# Swaps in an antibody against an EfeO-type cupredoxin-like protein

The target, an EfeO-type cupredoxin-like domain-containing protein from an unclassified Bdellovibrio: MKKIFIALVAILNLQIAYAKDKPQTISLSVTENGFEPSEIKVKPGTHVILKVTRKTDQTCATEIQIKEKKIKQKLDKDKVATVDIGTLQKGDIRFACGMDMISGHIIAE

The starting antibody Fv: VH: QVQLKESGPGLVAPSQSLSITCTVSGFSLTRYNVHWVRQPPGKGLEWLGVITGGGTPNYNSALMSRLSINRDNSKSQVFLKLNSLQTDDTAIYYCARDPGIQTIGFGYWGQGTLVTVSA VL: DIQMTQSPASLSASVGETVTITCRASENVSIMLAWYQHKQGKSPQLLVYNAKNLAEGVPSRFSGSGSGTQFSLKINSLQPEDFGSYYCQHMMKYPFTFGGGTKLEIK

A model of the two together, with the target as the first chain:
Amino acid sequence: MKKIFIALVAILNLQIAYAKDKPQTISLSVTENGFEPSEIKVKPGTHVILKVTRKTDQTCATEIQIKEKKIKQKLDKDKVATVDIGTLQKGDIRFACGMDMISGHIIAE
Amino acid sequence: QVQLKESGPGLVAPSQSLSITCTVSGFSLTRYNVHWVRQPPGKGLEWLGVITGGGTPNYNSALMSRLSINRDNSKSQVFLKLNSLQTDDTAIYYCARDPGIQTIGFGYWGQGTLVTVSA
Amino acid sequence: DIQMTQSPASLSASVGETVTITCRASENVSIMLAWYQHKQGKSPQLLVYNAKNLAEGVPSRFSGSGSGTQFSLKINSLQPEDFGSYYCQHMMKYPFTFGGGTKLEIK
Repeated sequence: MKKIFIALVAILNLQIAYAKDKPQTISLSVTENGFEPSEIKVKPGTHVILKVTRKTDQTCATEIQIKEKKIKQKLDKDKVATVDIGTLQKGDIRFACGMDMISGHIIAE
Repeated sequence: QVQLKESGPGLVAPSQSLSITCTVSGFSLTRYNVHWVRQPPGKGLEWLGVITGGGTPNYNSALMSRLSINRDNSKSQVFLKLNSLQTDDTAIYYCARDPGIQTIGFGYWGQGTLVTVSA
Repeated sequence: DIQMTQSPASLSASVGETVTITCRASENVSIMLAWYQHKQGKSPQLLVYNAKNLAEGVPSRFSGSGSGTQFSLKINSLQPEDFGSYYCQHMMKYPFTFGGGTKLEIK
């Protein structure tokens, strides 16, 4: 009786964790025109992972920051940087270059 | 329709503080960067600073000890404060917007407000 | 700070002529260079961004060129409304300094 109950609780917890941990990977480029795309729409509750590639030296965006998530990460040219932003609630998350001048947004709606 | 308008005191005495308000319409301060630029009489344009869409101020290094830029997003207002005024702070003061999505210059400007610093 | 040296400081030309204004940066600013026109009694107007891209509404007789440290603004077939002052500005890093300006007078 007790062993069957423990197994059922473990299965339910695994099911909940599995359903919750399906991240959406989004590719992001830095070009001479800034971040491409500069606007990303997701549904609330989405776990977002950015794959960011700086494709040019003709930019001030040699790093990406997301102040709301306390993320600041260098973008080496032609190398993919992986940025895990976690699960997003309804709202607007700003990402920007290190100078906070050029930016983009992830809109969960 | 994008608009910016500066409102300032006109005449201010030396050693006092200058406060100028930039009131904006047609865009959100959280999506765009607002810059301050001045032109003293007979001289060129001087960049003073910016407040970014993320709320980050950055200042001209020559003025940063006396200068602050703040905003109130709910009122669509950006504020310039310059302390310890000198007569060479006499200028037309402008606020201007850049789009904050690529390195474009200042596409929209206010009309400017003249501030005279005189005893 | 990056210093912007603009030349000439002033120039005179006739309607229909072509003029070139230059701007030199003290260090590399890539293509992050803008040009403005500033007429007496008016606000500055963006002409060129990213060194060579015309801003919306700017006549095609204006053109920008250059990268790195050397930049030019060319005005073909000058019109009477082109008189005024012209400024370059870099946006590579803070502070975003302007050049000293060029006053264009029409003969």

The site is mostly target loops, around E32–S38, D57–T62 and M99–I102, together with helical K67 and strand residues including D92, R94, S103 and H105. Antibody residues are marked HC (heavy chain) or LC (light chain), and unmarked residues are the target's. Numbering is sequential along each chain. All structures and outcomes come from computation, not experiment.

## HC R31L/G54S

How does HC R31L/G54S affect the favourability of binding?

Prediction: It goes down, so the start remains the running best. Leucine at HC 31 still rests on H105 but gives up arginine's salt bridges to E39 and D92, apparently without compensation. HC S54 gains a hydrogen bond to D100, while HC T56 loses its own.

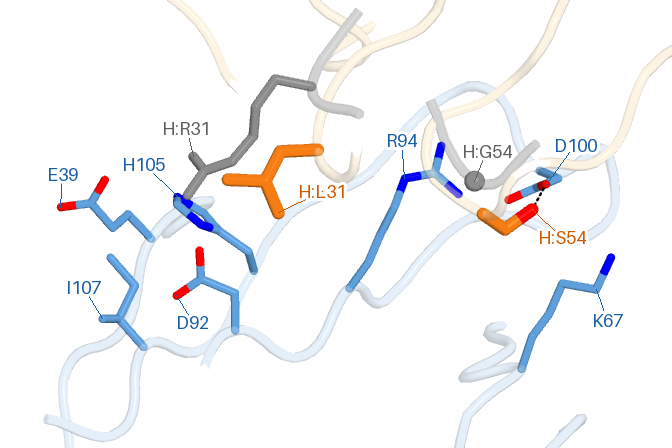
HC R31L/G54S near target E39, D92, D100 and H105, with old side chains gray, new ones orange and target residues blue. Only one of the repeated predictions is pictured each time, with dashes for its possible hydrogen bonds; the description keeps to bonds found in a majority of the models.

## HC R31Y, LC S30K

Does HC R31Y with LC S30K bind better or worse than the running best?

Prediction: Better, and both swaps carry forward. HC Y31 trades the salt bridges for a hydrogen bond to D92 and lies against H105. LC K30 reaches backbone at D57 and T59, in a loop the short serine only grazed. Either swap could be responsible.

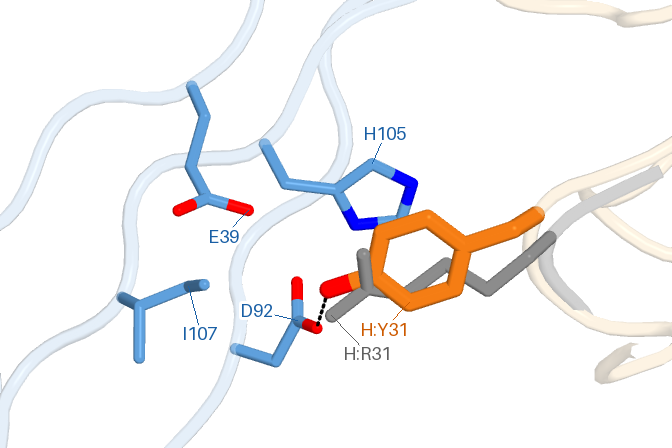
HC R31Y near target E39, D92 and H105.

## HC G53I/G54D, LC F96G

True or false: HC G53I/G54D with LC F96G binds about as well as the running best?

Prediction: False; it binds far worse. Both new HC side chains meet R94, the aspartate through a salt bridge. However, removing the LC F96 ring sacrifices packing against M99 and M101, plausibly leaving a cavity, and HC N33 also loses M101.

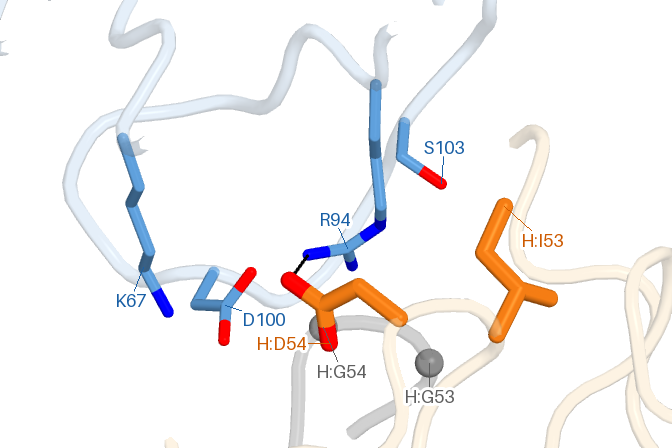
HC G53I/G54D near target R94 and D100.

## LC K30H/N50S

What happens to the favourability of binding with LC K30H/N50S?

Prediction: It falls. Histidine still touches Q58 but, perhaps lacking lysine's reach, loses the bonds to D57 and T59. Serine drops the bond from LC N50 to the E32 backbone.

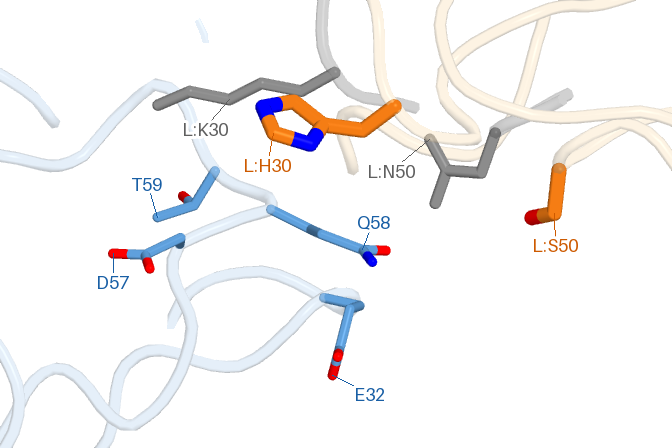
LC K30H/N50S near target E32, D57, Q58 and T59.

## HC Y31D/I101F, LC Y94F

Is binding better or worse with HC Y31D/I101F and LC Y94F?

Prediction: Far worse. HC D31 loses D92 and H105, possibly repelled by D92's like charge. HC F101 only brushes D100, and LC F94 cannot hydrogen-bond to the M99 backbone. The whole antibody shifts, obscuring each swap's share.

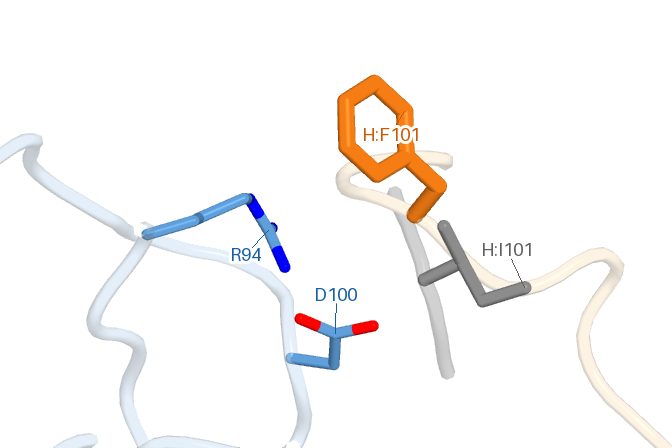
HC I101F near target R94 and D100, with the old binder laid onto the new pose.

## HC H35N, LC I31V

True or false: HC H35N with LC I31V leaves binding about unchanged?

Prediction: False; it binds worse. Both side chains shrink and lose packing, HC 35 against M101 and LC 31 against E32, although the valine still holds Q58.

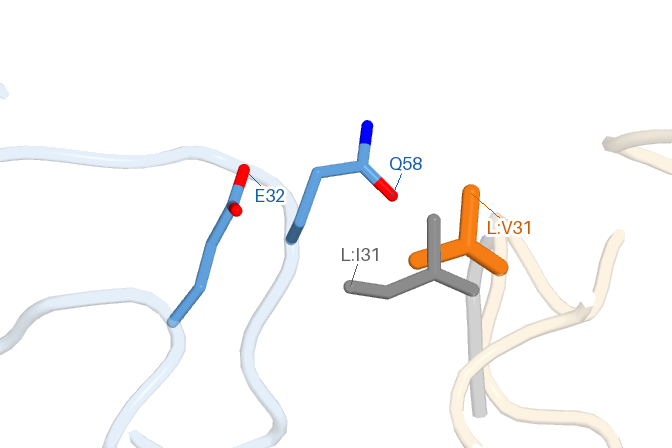
LC I31V near target E32 and Q58.

## HC T52I, LC I31V

How does the favourability of binding respond to HC T52I with LC I31V?

Prediction: It drops sharply. No reliable bound arrangement emerges, so the new contacts are unknown. Isoleucine lacks the hydroxyl that HC T52 offers D100, a plausible cost alongside the shortened LC 31.

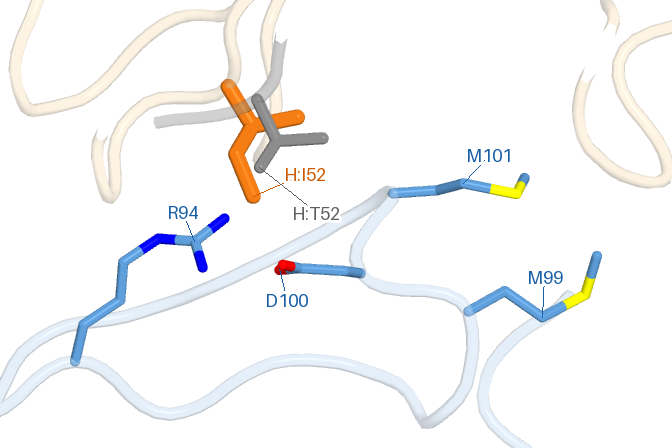
HC T52I near target R94, D100 and M101.

## HC P99L, LC M91L/Y94F

Does HC P99L with LC M91L/Y94F improve or worsen binding?

Prediction: It improves binding and becomes the running best. LC F94 gives up tyrosine's bond to the M99 backbone but still covers M99 and M101, and HC V50 now meets M101. A nonpolar ring may suit these methionines. Still, HC 99 has no stable target contact before or after and LC 91 only glancing ones, so indirect effects are possible.

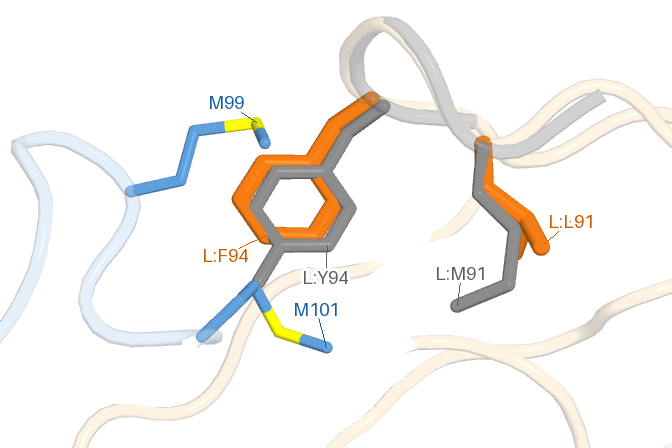
LC M91L/Y94F near target M99 and M101.

## HC G53N/T56V/T103S

True or false: HC G53N/T56V/T103S roughly matches the running best?

Prediction: False; it binds far worse. HC N53 gains hydrogen bonds to R94 and S103, but HC V56, lacking a hydroxyl, loses those to K67 and D100. HC 103 loses a faint touch on I102, and HC Y31 lets go of H105 and its bond to D92.

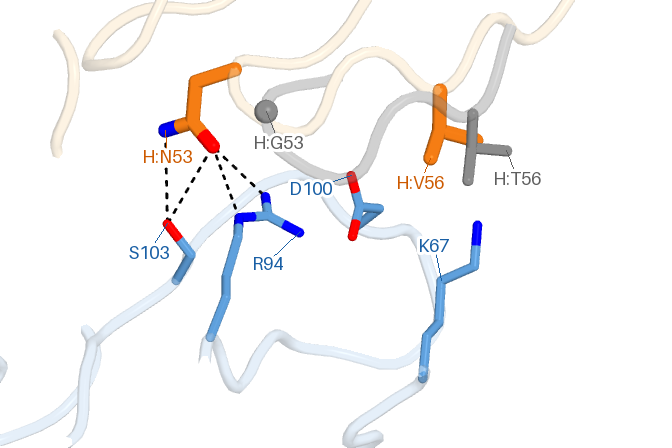
HC G53N/T56V near target K67, R94, D100 and S103.

## HC Y31K/D98F

How does HC Y31K/D98F change the favourability of binding?

Prediction: It falls steeply. Lysine forms a salt bridge with D92 but loses tyrosine's packing on H105. HC F98 presses on M101, which the aspartate only skimmed, while HC N33 and HC V50 lose it, suggesting crowding.

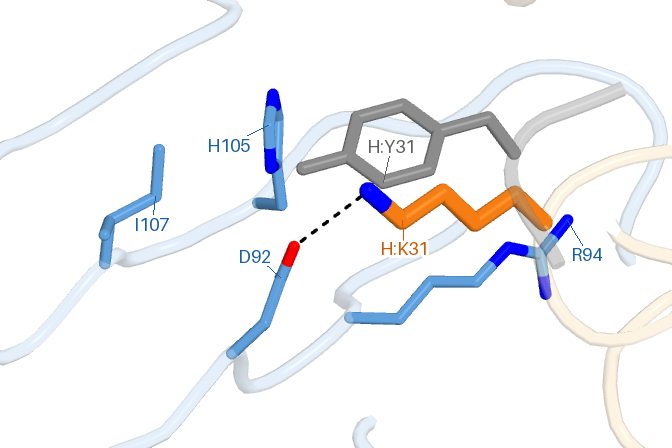
HC Y31K near target D92 and H105.

## HC V50I, LC F94Y

Is HC V50I with LC F94Y better or worse than the running best?

Prediction: Worse. Tyrosine regains its bond to the M99 backbone, and both positions still touch M101, but HC N33 no longer packs there. Either larger side chain may disturb the fit.

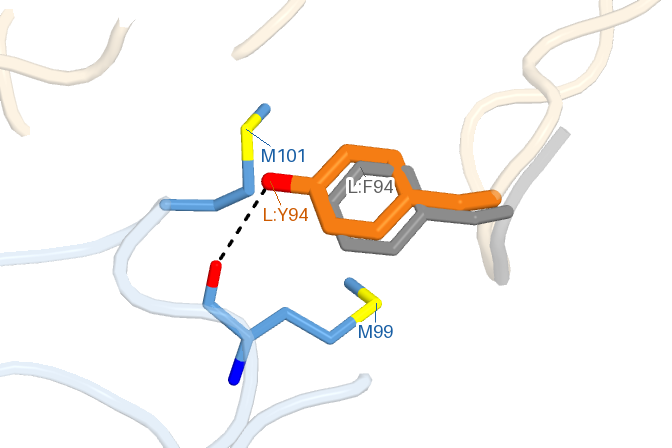
LC F94Y near target M99 and M101.

## HC Y31L/G55M

True or false: HC Y31L/G55M and the running best bind about equally?

Prediction: False; the mutant binds worse. Leucine keeps H105 but has no polar group for D92. Methionine, like the glycine it replaces, hardly reaches D100.

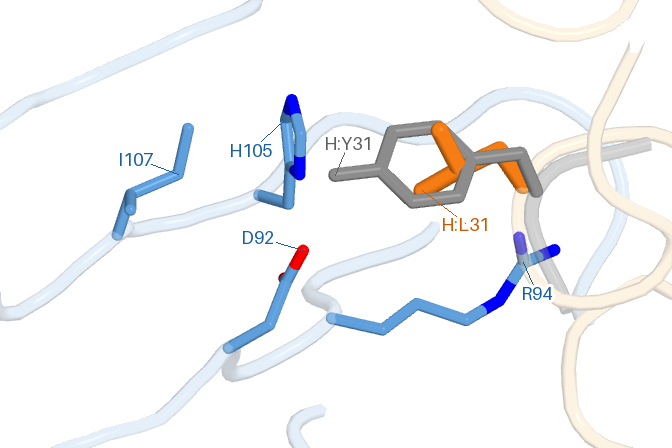
HC Y31L near target D92 and H105.

## HC T30N, LC I31R

What does HC T30N with LC I31R do to the favourability of binding?

Prediction: It lowers it. The HC 30 backbone gains bonds to R94 and H105, and LC 31 exchanges packing on E32 for a salt bridge. LC N50 loses its E32 bond, but the contacts do not clearly explain the decline.

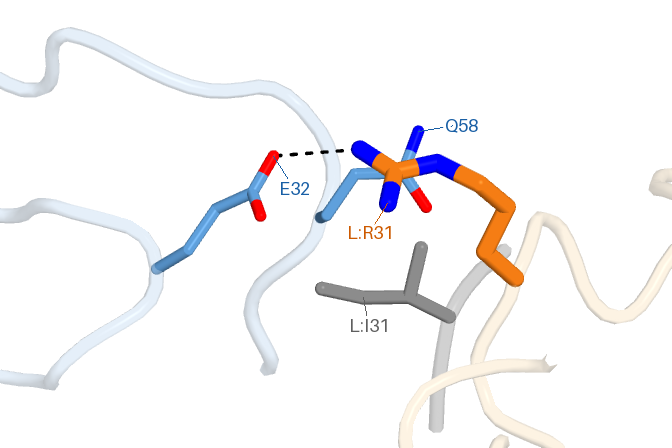
LC I31R near target E32 and Q58.

## HC N33F, LC M92W

Does HC N33F with LC M92W bind better or worse?

Prediction: Far worse. Tryptophan touches C60 as methionine did. HC F33 lies against D100 and M101 but cannot make asparagine's bond to the M101 backbone. Its bulk may be why HC V50 loses M101 and HC T56 loses its D100 bond.

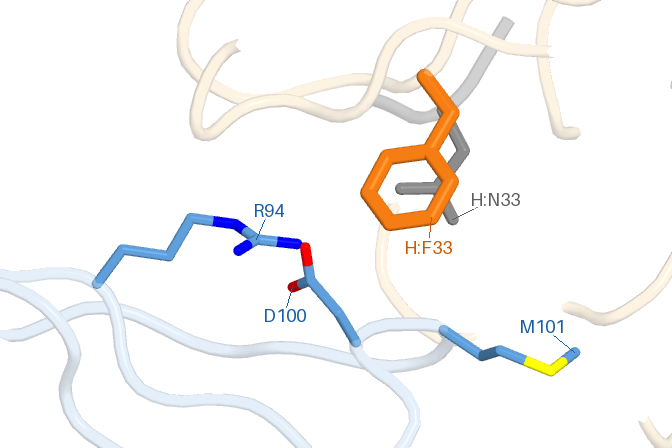
HC N33F near target D100 and M101.

## HC Y31F/N33D, LC F94L

True or false: HC Y31F/N33D with LC F94L makes little difference to binding?

Prediction: False; it binds far worse. The model finds no trustworthy placement. Chemically, the swaps remove hydrogen-bond donors for D92 and the M101 backbone, plus a ring covering both methionines.

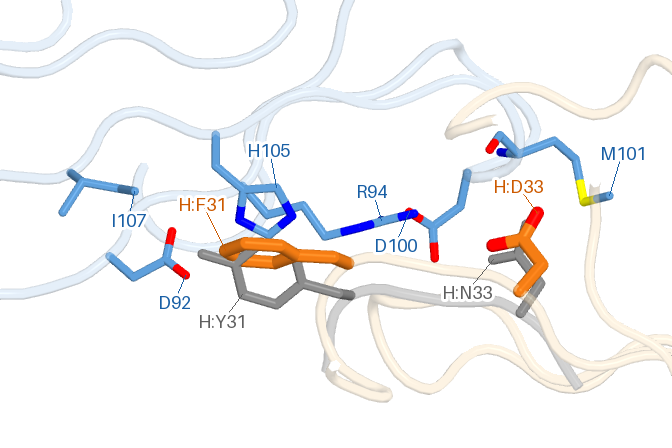
HC Y31F/N33D near target D92, M101 and H105.

## HC N33D, LC I31V

How is the favourability of binding affected by HC N33D with LC I31V?

Prediction: It drops greatly. Aspartate gains a salt bridge to R94 but loses the M101 backbone bond, probably because it cannot donate one. LC V31 again loses E32, so both swaps may contribute.

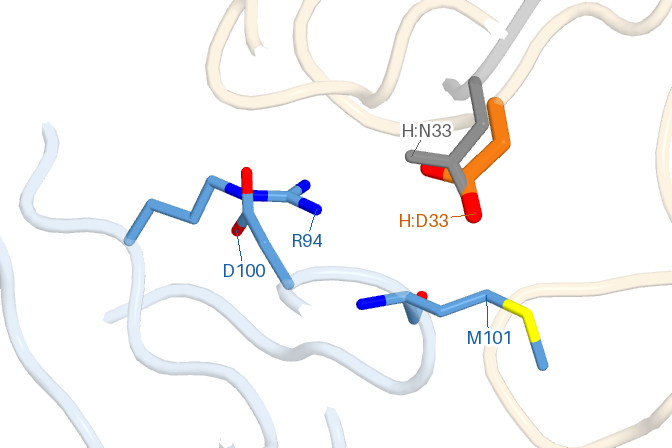
HC N33D near target R94 and M101.

## HC P57T/F106A

Does HC P57T/F106A leave binding better or worse?

Prediction: Better, and both swaps are kept. Neither position has a lasting target contact, before or after. The HC G54 backbone gains a bond to K67 and HC T56 settles against D100. Replacing proline may let CDR-H2 adjust, but direct contacts do not explain the gain.

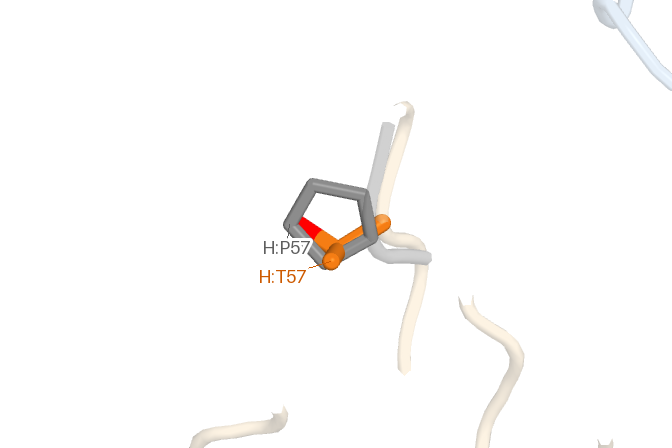
HC P57T, with no target residue close enough to draw.

## The overall best design

The overall best carries HC R31Y/P57T/P99L/F106A and LC S30K/M91L/Y94F. It is predicted to bind far better than the start, with a confidently modelled interface.

Its sequence: VH: QVQLKESGPGLVAPSQSLSITCTVSGFSLTYYNVHWVRQPPGKGLEWLGVITGGGTTNYNSALMSRLSINRDNSKSQVFLKLNSLQTDDTAIYYCARDLGIQTIGAGYWGQGTLVTVSA VL: DIQMTQSPASLSASVGETVTITCRASENVKIMLAWYQHKQGKSPQLLVYNAKNLAEGVPSRFSGSGSGTQFSLKINSLQPEDFGSYYCQHLMKFPFTFGGGTKLEIK

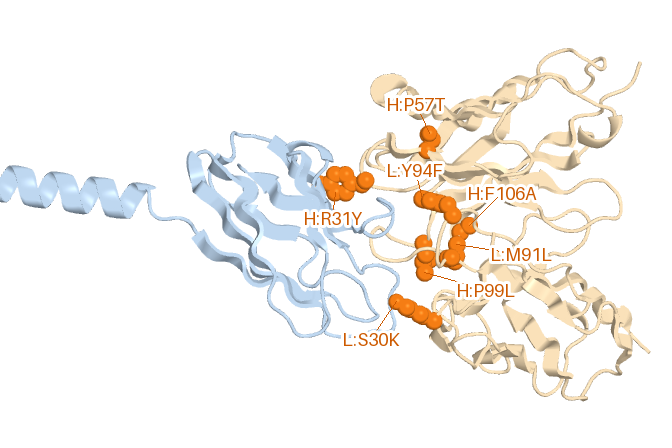
The final complex, with the target pale blue, the binder pale orange and side chains that differ from the start as orange spheres.

## What this target wants

Every mutant combines swaps, so preferences at single positions are inferences. Around target M99 and M101, the predictions favor close nonpolar packing from LC F94, LC F96 and HC V50, with the neutral amide of HC N33 bonding to the M101 backbone. Beside D100 and K67, they favor the small hydroxyl-bearing HC T52 and HC T56.

At HC 31 they favor tyrosine, which offers both a bond to D92 and a ring for H105. Near the D57–T59 loop and E32, they favor a long donor in LC K30, packing from LC I31 and an amide in LC N50.

They disfavor hollowing out or crowding the methionine patch, removing the hydroxyls near D100, and trading established packing or hydrogen bonds for a new salt bridge.